The target was a lipocalin-like domain-containing protein from Polyangium: MKIRLGLLALGTALLAACGGTSVDDIEDQAPQGTVAGASWTMKSAVVTDDGDRFSVSLYPIEVMACDSFAQSDTQILFSAPKTAGEYPLKLELTDLNGSQTITFVTGPGQNVISSEGILNVESVSADKVTIGLLAEADNNSINGRFTTSICKTMN

The starting design was a 66-residue minibinder: MRYRVNIYLYEKGKDEPIKVPQAIEINAEGIEDLLKEISKNFLEEVIEQAKEAGYERVALEIEEVQ

Co-folded model of the target and the binder:
């Protein structure tokens, strides 16, 4: 059995996995954590097929399906590969196999970029994607997984 | 507005850049605010990593995402 992220008694210090985050640390729950110092839970997601990658927005409010103009003071942004796989978060220019980041939008025009954690593109079909993510940066965090429809790019 | 920042690295003596495979996503209220967020969040680190790896030049490409 793989170790779940940080649990019980310790809550604080400890379970930093040795040198990396595993897909097994992603909880089977709606993506949730802390954004801009407040408890944050995803209520909806918009995923758009943007050619080479998916464009992903996670919102703490319900937005209309495929609403590419949805607004929220806080949200989580990233692009995701269209190939199922595990993508450790990093910003490493010399790794030409890729860098992956997740952006915490902590307020209007305010961003905290995370390069610690993992993105899991669990499955991709013609009309749906399942994505898991675990990310931390400063006092922001997110952990969970979701399935949603893939929207076409507007126009 | 959502912006995508792509990073391109130039080796000495080569005209064709290497595109870093992952772009960085930023929410900003226009180009001026975007440039401030880029500078605040990652520009210095990107330049430092490129210098350490021996690249001659870095270019950023900004796209507005629908």
């Amino acid at each position: 059995m793989k170790i779940r992220l940080g649990l019980l008694a310790l809550g604080t210090a400890l379970l930093a996995a040795c040198g990396g985050t595993s897909v097994d640390d992603i909880e089977d729950q709606a993506p949730q954590g802390t954004v801009a110092g407040a408890s944050w839970t995803m209520k909806s997601a918009v995923v758009t097929d943007d050619g080479d990658r998916f464009s992903v927005s996670l919102y703490p409010i319900e937005v209309m399906a495929c609403d590419s103009f949805a607004q929220s003071d806080t949200q989580i942004l990233f692009s995701a590969p269209k190939t199922a796989g595990e993508y450790p978060l990093k910003l490493e220019l010399t790794d030409l196999n890729g860098s992956q980041t997740i952006t915490f939008v902590t307020g209007p025009g305010q961003n905290v970029i995370s390069s610690e954690g993992i993105l899991n593109v669990e499955s991709v079909s013609a009309d749906k994607v399942t994505i898991g993510l675990l990310a931390e940066a400063d006092n922001n965090s997110i952990n969970g997984r979701f399935t949603t429809s893939i929207c076409k790019t507007m126009n | 507005m959502r912006y995508r920042v792509n990073i391109y690295l130039y080796e000495k003596g080569k005209d064709e850049p290497i595109k870093v495979p992952q772009a960085i996503e930023i929410n900003a209220e226009g180009i001026e605010d975007l440039l401030k967020e880029i500078s605040k969040n990652f520009l210095e680190e990107v330049i430092e990593q490129a210098k350490e790896a021996g690249y001659e030049r870095v270019a950023l490409e900004i796209e507005e995402v629908q």

The site spanned several target strands and their adjoining loops. The binder's second strand made backbone hydrogen bonds to target T103 and N111, its first helix lay against N111 and I113, and its second helix met the loop bearing target L93. All structures and binding outcomes here were predicted by computer, not measured. Each step applied one or more swaps to the current lead, the best design up to that point.

The predicted binding outcome for Q49Y, compared with the starting design, was a large loss. In the binder's second helix, Q49 had hydrogen-bonded to the backbone of target L91 and L93. The tyrosine variant could not be placed with confidence, so a poor fit for the bulky ring was only a possible cause.

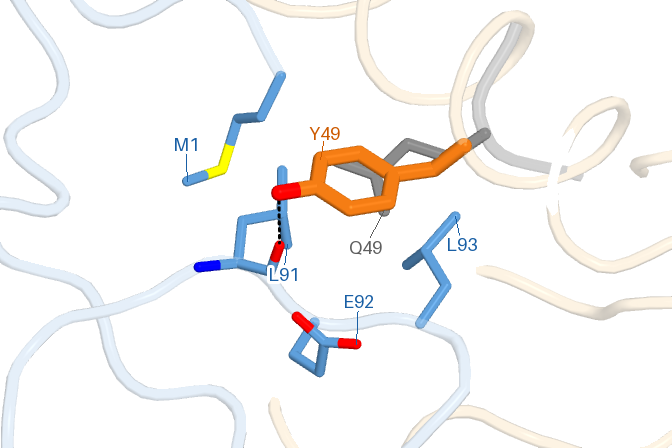
Q49Y near target L91, E92 and L93, with the old side chain gray, the new one orange and target residues blue. These views use one predicted model apiece and draw its polar contacts as dashes; the text follows the consensus of the predictions, so the two can differ.

With R2K+E25F, modelled binding got better, and this design became the current lead. On the second strand, F25 kept the glutamate's contacts with target L77, F78 and T103 and added S55 and S79. On the first, K2 still bonded to target S57 but traded the arginine's other hydrogen bonds for Y59 and Q75. A phenyl ring plausibly suited the nonpolar patch better than a carboxylate, though neither swap was tested alone.

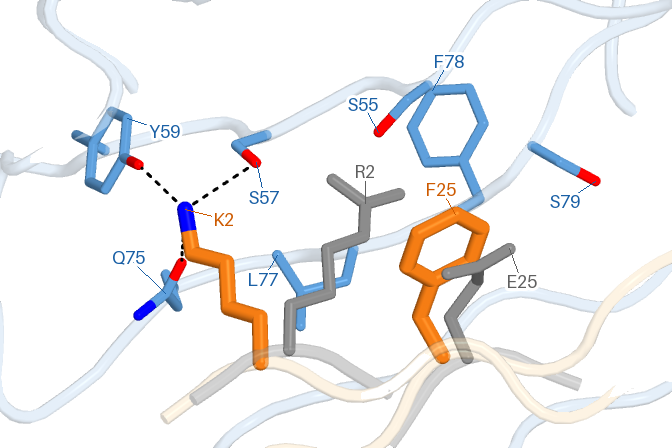
R2K+E25F with target S55, S57, Y59, Q75, L77, F78 and S79.

Q22A was predicted to bind more loosely than the current lead. The binder's loop glutamine had hydrogen-bonded to target T101 and rested against R53, S99 and Q100. Alanine reached only S99, apparently leaving this polar site without a partner.

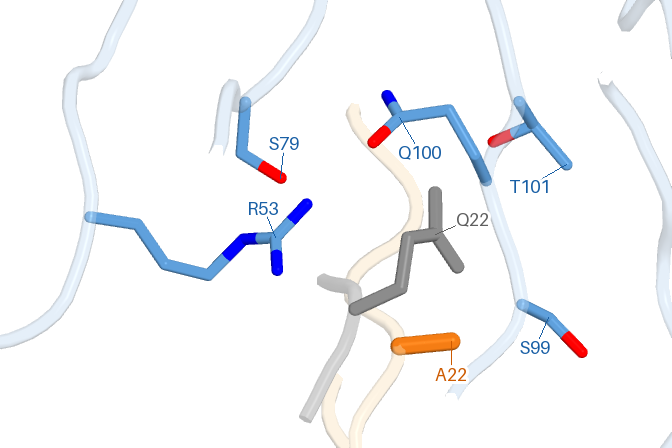
Q22A with target R53, S99, Q100 and T101.

The computed verdict on E37T was reduced binding. From the first helix, E37 had bonded to the side chain and backbone of target N111. The shorter threonine merely leaned on N111 and bonded to the target's G109 backbone instead. The whole binder also shifted, so the cause may not have been purely local.

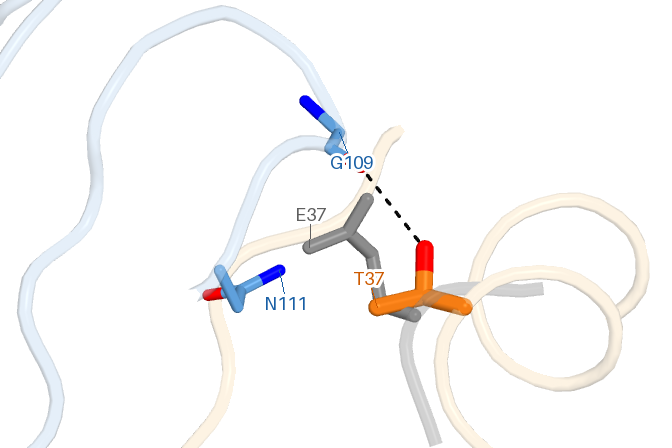
E37T near target G109 and N111, with the old binder overlaid on the new pose.

Predicted binding after N27D+Q49E deteriorated sharply. Binder D27 kept the asparagine's contacts, whereas E49 lost the hydrogen bonds to the backbone of target L91 and L93. A carboxylate cannot donate to backbone carbonyls as an amide can, which made Q49E the likelier culprit, although the paired swaps left this unproven.

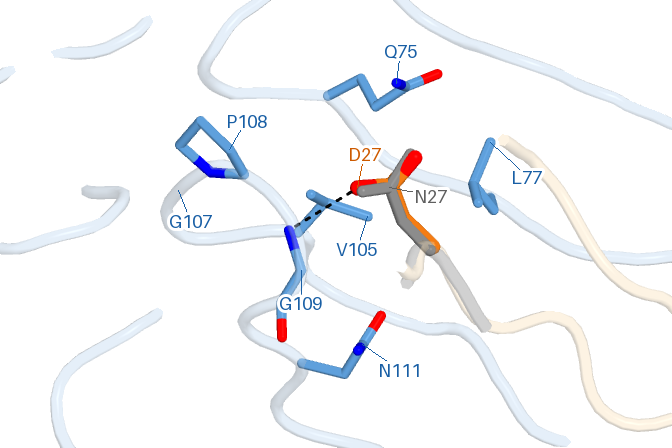
N27D with target V105, G109 and N111.

For Q22D, the modelled outcome was a gain, and the swap was carried forward. The aspartate formed a salt bridge with target R53 and added hydrogen bonds to S79 and the T101 backbone. Nearby, binder K19 paired with target D52, and the backbone of binder A23 bonded to target S79. The shorter side chain seemed to let the whole loop settle against the target.

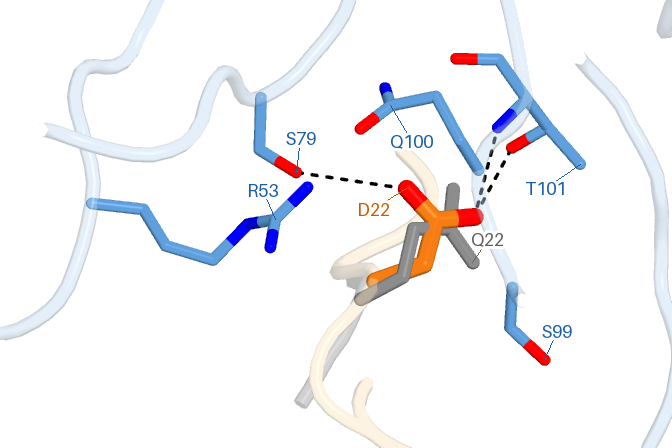
Q22D with target R53, S79, S99, Q100 and T101.

When it came to D33N, predicted binding got better, and this swap also joined the current lead. In the first helix, D33 had made no lasting contact, but N33 lay against target G109 and bonded to its backbone, plausibly because the amide supplied a donor. Binder E37 gained contact with target G109 and Q110, and binder K40 bonded to the target's N111 backbone.

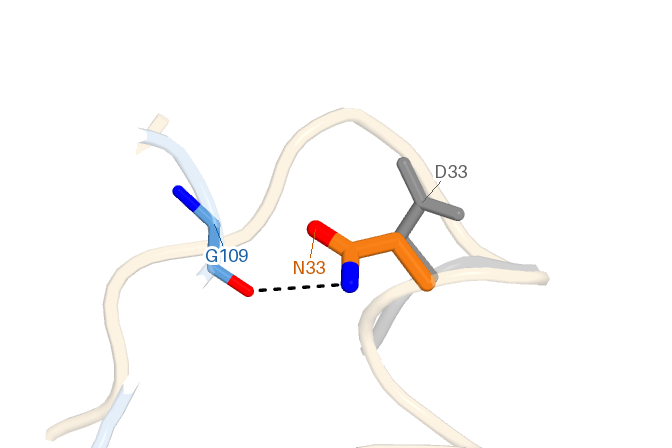
D33N beside target G109.

E29D was, by prediction, probably indistinguishable from the current lead. The binder's loop glutamate had rested on target P108, while aspartate only grazed G109, suggesting that the proline contact contributed little.

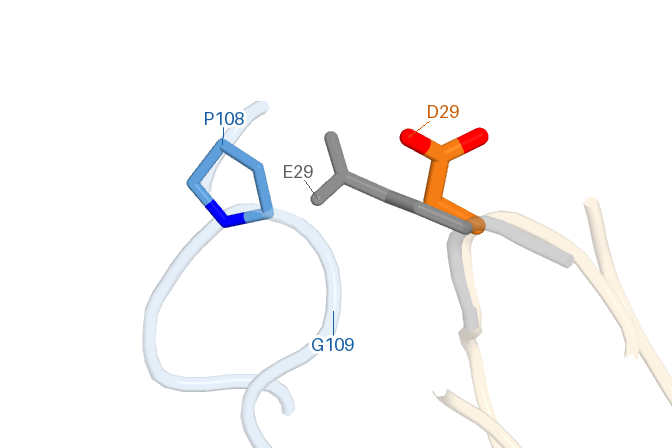
E29D with target P108 and G109.

The predicted verdict on D22N+E64R was essentially unchanged binding. Binder position 64 made no steady contact in either form. N22 lost the salt bridge to target R53 and the bond to S79, yet still bonded to the side chain and backbone of T101. Unless R64 compensated from a distance, the charge at position 22 appeared dispensable.

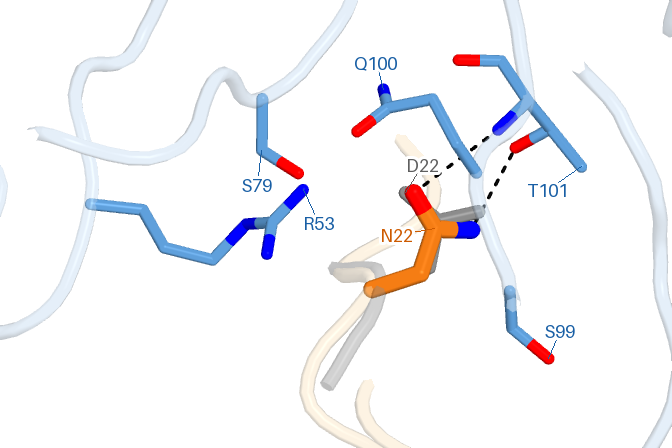
D22N with target R53, S79 and T101.

Modelled binding after E29N remained comparable. The asparagine only brushed target P108 and G109, so neither the reach nor the charge of binder E29 seemed important.

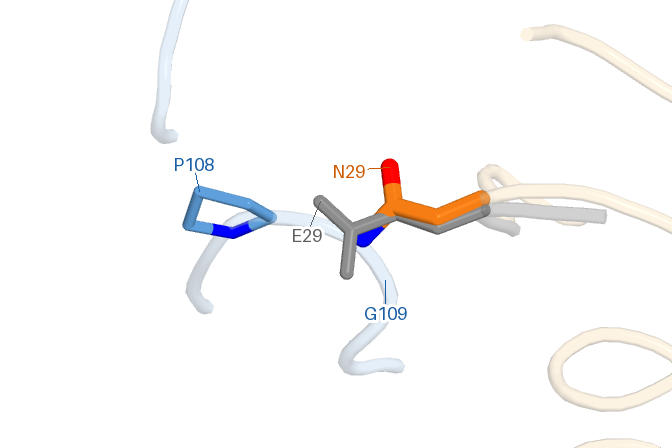
E29N with target P108 and G109.

Against the current lead, the computed outcome for F25H was a loss. Histidine met the same target residues as phenylalanine, though binder D22 no longer pressed against target T101. The more polar ring was probably a poorer match for the target's hydrophobic L77 and F78.

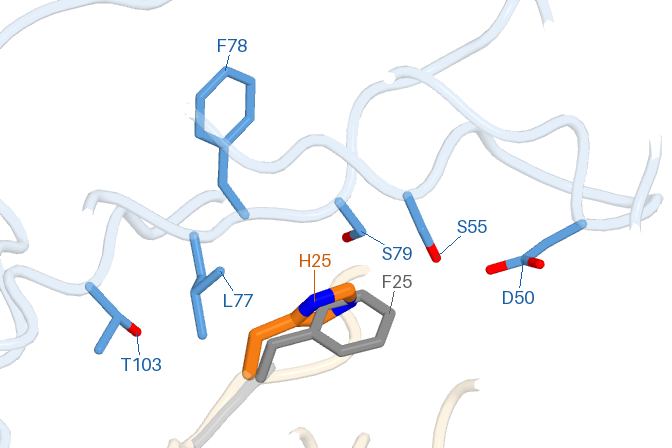
F25H with target S55, L77, F78, S79 and T103.

With D22T, predicted binding got much worse. Threonine hydrogen-bonded to target R53 and S79 but lost the salt bridge and all contact with T101. Binder K19 and P21 also lost their links to target D52 and R53, respectively. Branching close to the backbone may have unsettled the loop.

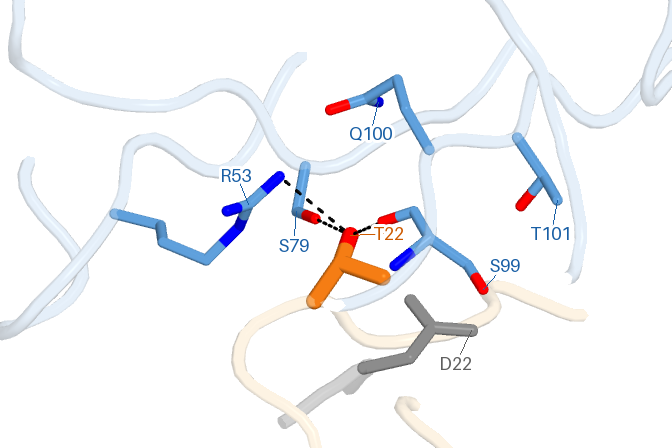
D22T with target R53, S79, S99, Q100 and T101.

I7F was expected to bind more loosely than the current lead. On the first strand, I7 had scarcely reached target L91, whereas F7 lay against L93. Binder L9, however, moved from target L93 to T94, and binder A23 lost its bond to target S79. The larger ring seemed to gain its contact at the expense of existing ones.

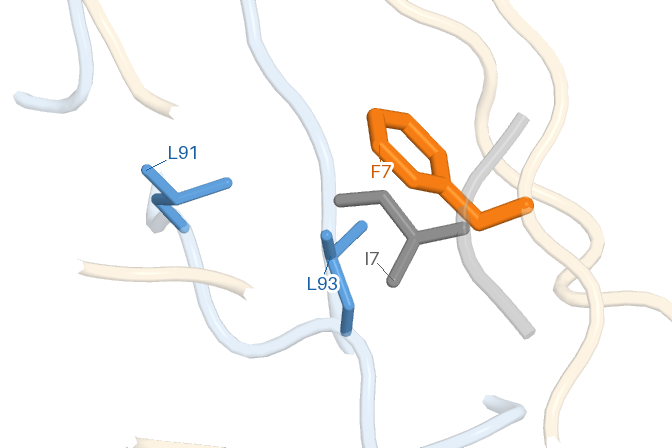
I7F with target L91 and L93.

The modelled verdict on K2M+V20Y was reduced binding. Binder M2 stayed against target L77 but lost the hydrogen bond to S57. Where binder V20 had only skimmed the target, Y20 lay along the loop around L93 and bonded to S99 and the E92 backbone. The added contacts brought no net benefit, and neither swap could be blamed alone.

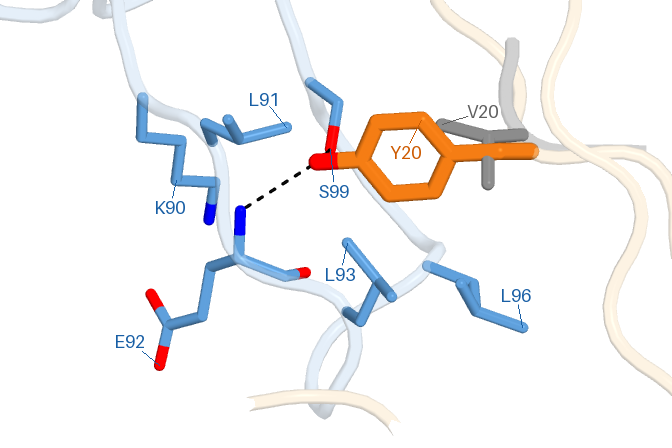
V20Y with target L91, E92, L93, L96 and S99.

Computed binding after F25N deteriorated greatly. Asparagine still touched target L77 and F78 and bonded to S79, but binder K2 and D22 lost their respective bonds to target S57 and S79. Together with the histidine result, this suggested that position 25 needed a broad nonpolar surface.

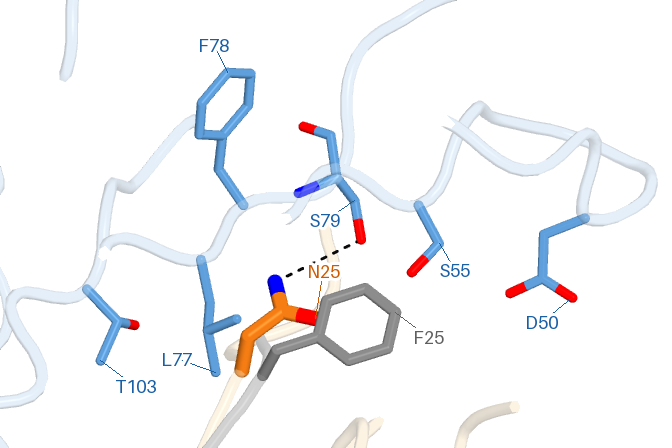
F25N with target S55, L77, F78, S79 and T103.

The predicted outcome for A50E was a loss. At this position in the binder's second helix, both side chains only grazed target L93, so the contacts did not explain the result. Placing a charge near that leucine may have been costly.

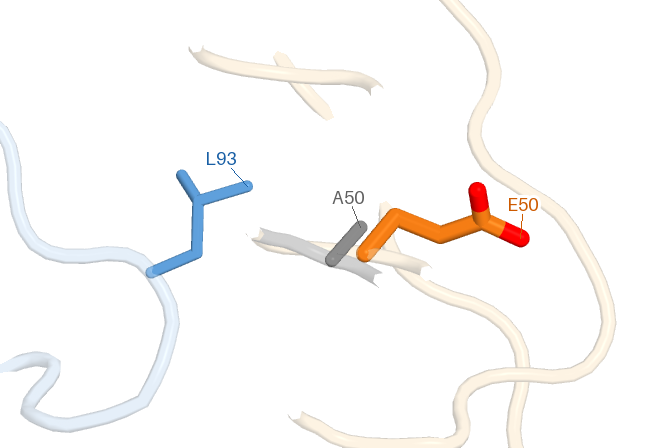
A50E beside target L93.

As for A23Y, modelled binding got worse. The tyrosine kept alanine's backbone bond to target S79 and added hydrogen bonds to D50 and S55. Meanwhile, binder K2 lost its bond to target S57, and binder D22 and F25 lost their packing against target T101 and S79. The added bulk probably disturbed these neighbours.

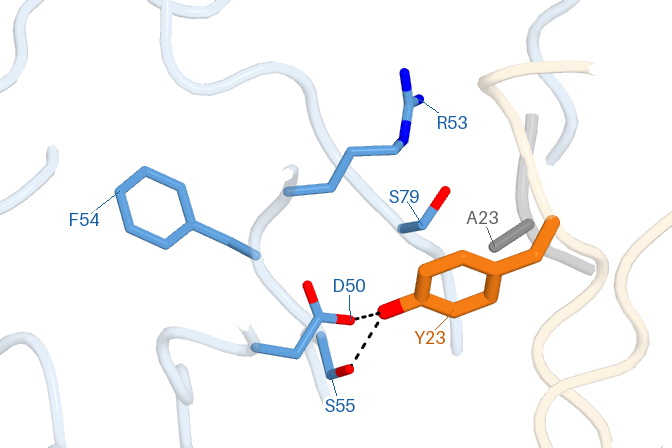
A23Y with target D50, R53, S55 and S79.

The best design overall carried R2K+Q22D+E25F+D33N and was predicted to bind far better than the start, with a confidently modelled interface: MKYRVNIYLYEKGKDEPIKVPDAIFINAEGIENLLKEISKNFLEEVIEQAKEAGYERVALEIEEVQ

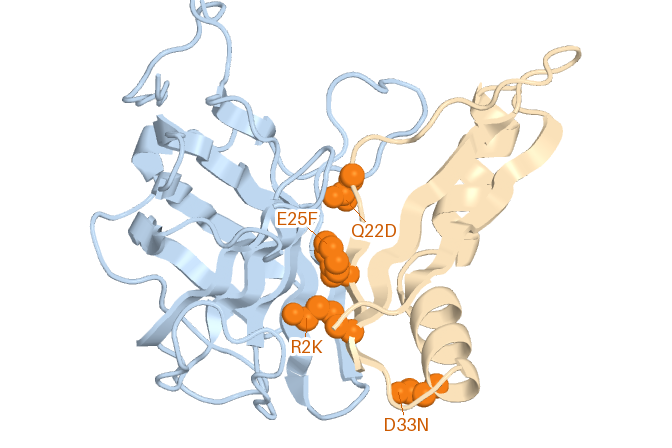
The final complex, with the target pale blue, the binder pale orange and side chains that differ from the start as orange spheres.

The predictions favored a binder strand hydrogen-bonded through its backbone to target T103 and N111, with a nonpolar aromatic ring at position 25 over target L77 and F78. At binder position 22 they favored a short polar side chain bonding to both the side chain and backbone of target T101, namely aspartate or, apparently, asparagine. Amides at binder positions 33 and 49 suited the target's loop backbone at G109 and at L91 and L93, and glutamate at 37 suited target N111. Lysine at binder position 2 was retained without its contribution being isolated, while position 29 tolerated shorter polar residues.

The predictions disfavored polar replacements at binder position 25, alanine or threonine at 22, threonine at 37, glutamate at 50, and large rings at 7, 23 and 49. Extra contacts did not help when they came at the cost of those that already held the binder's loop and strand in place.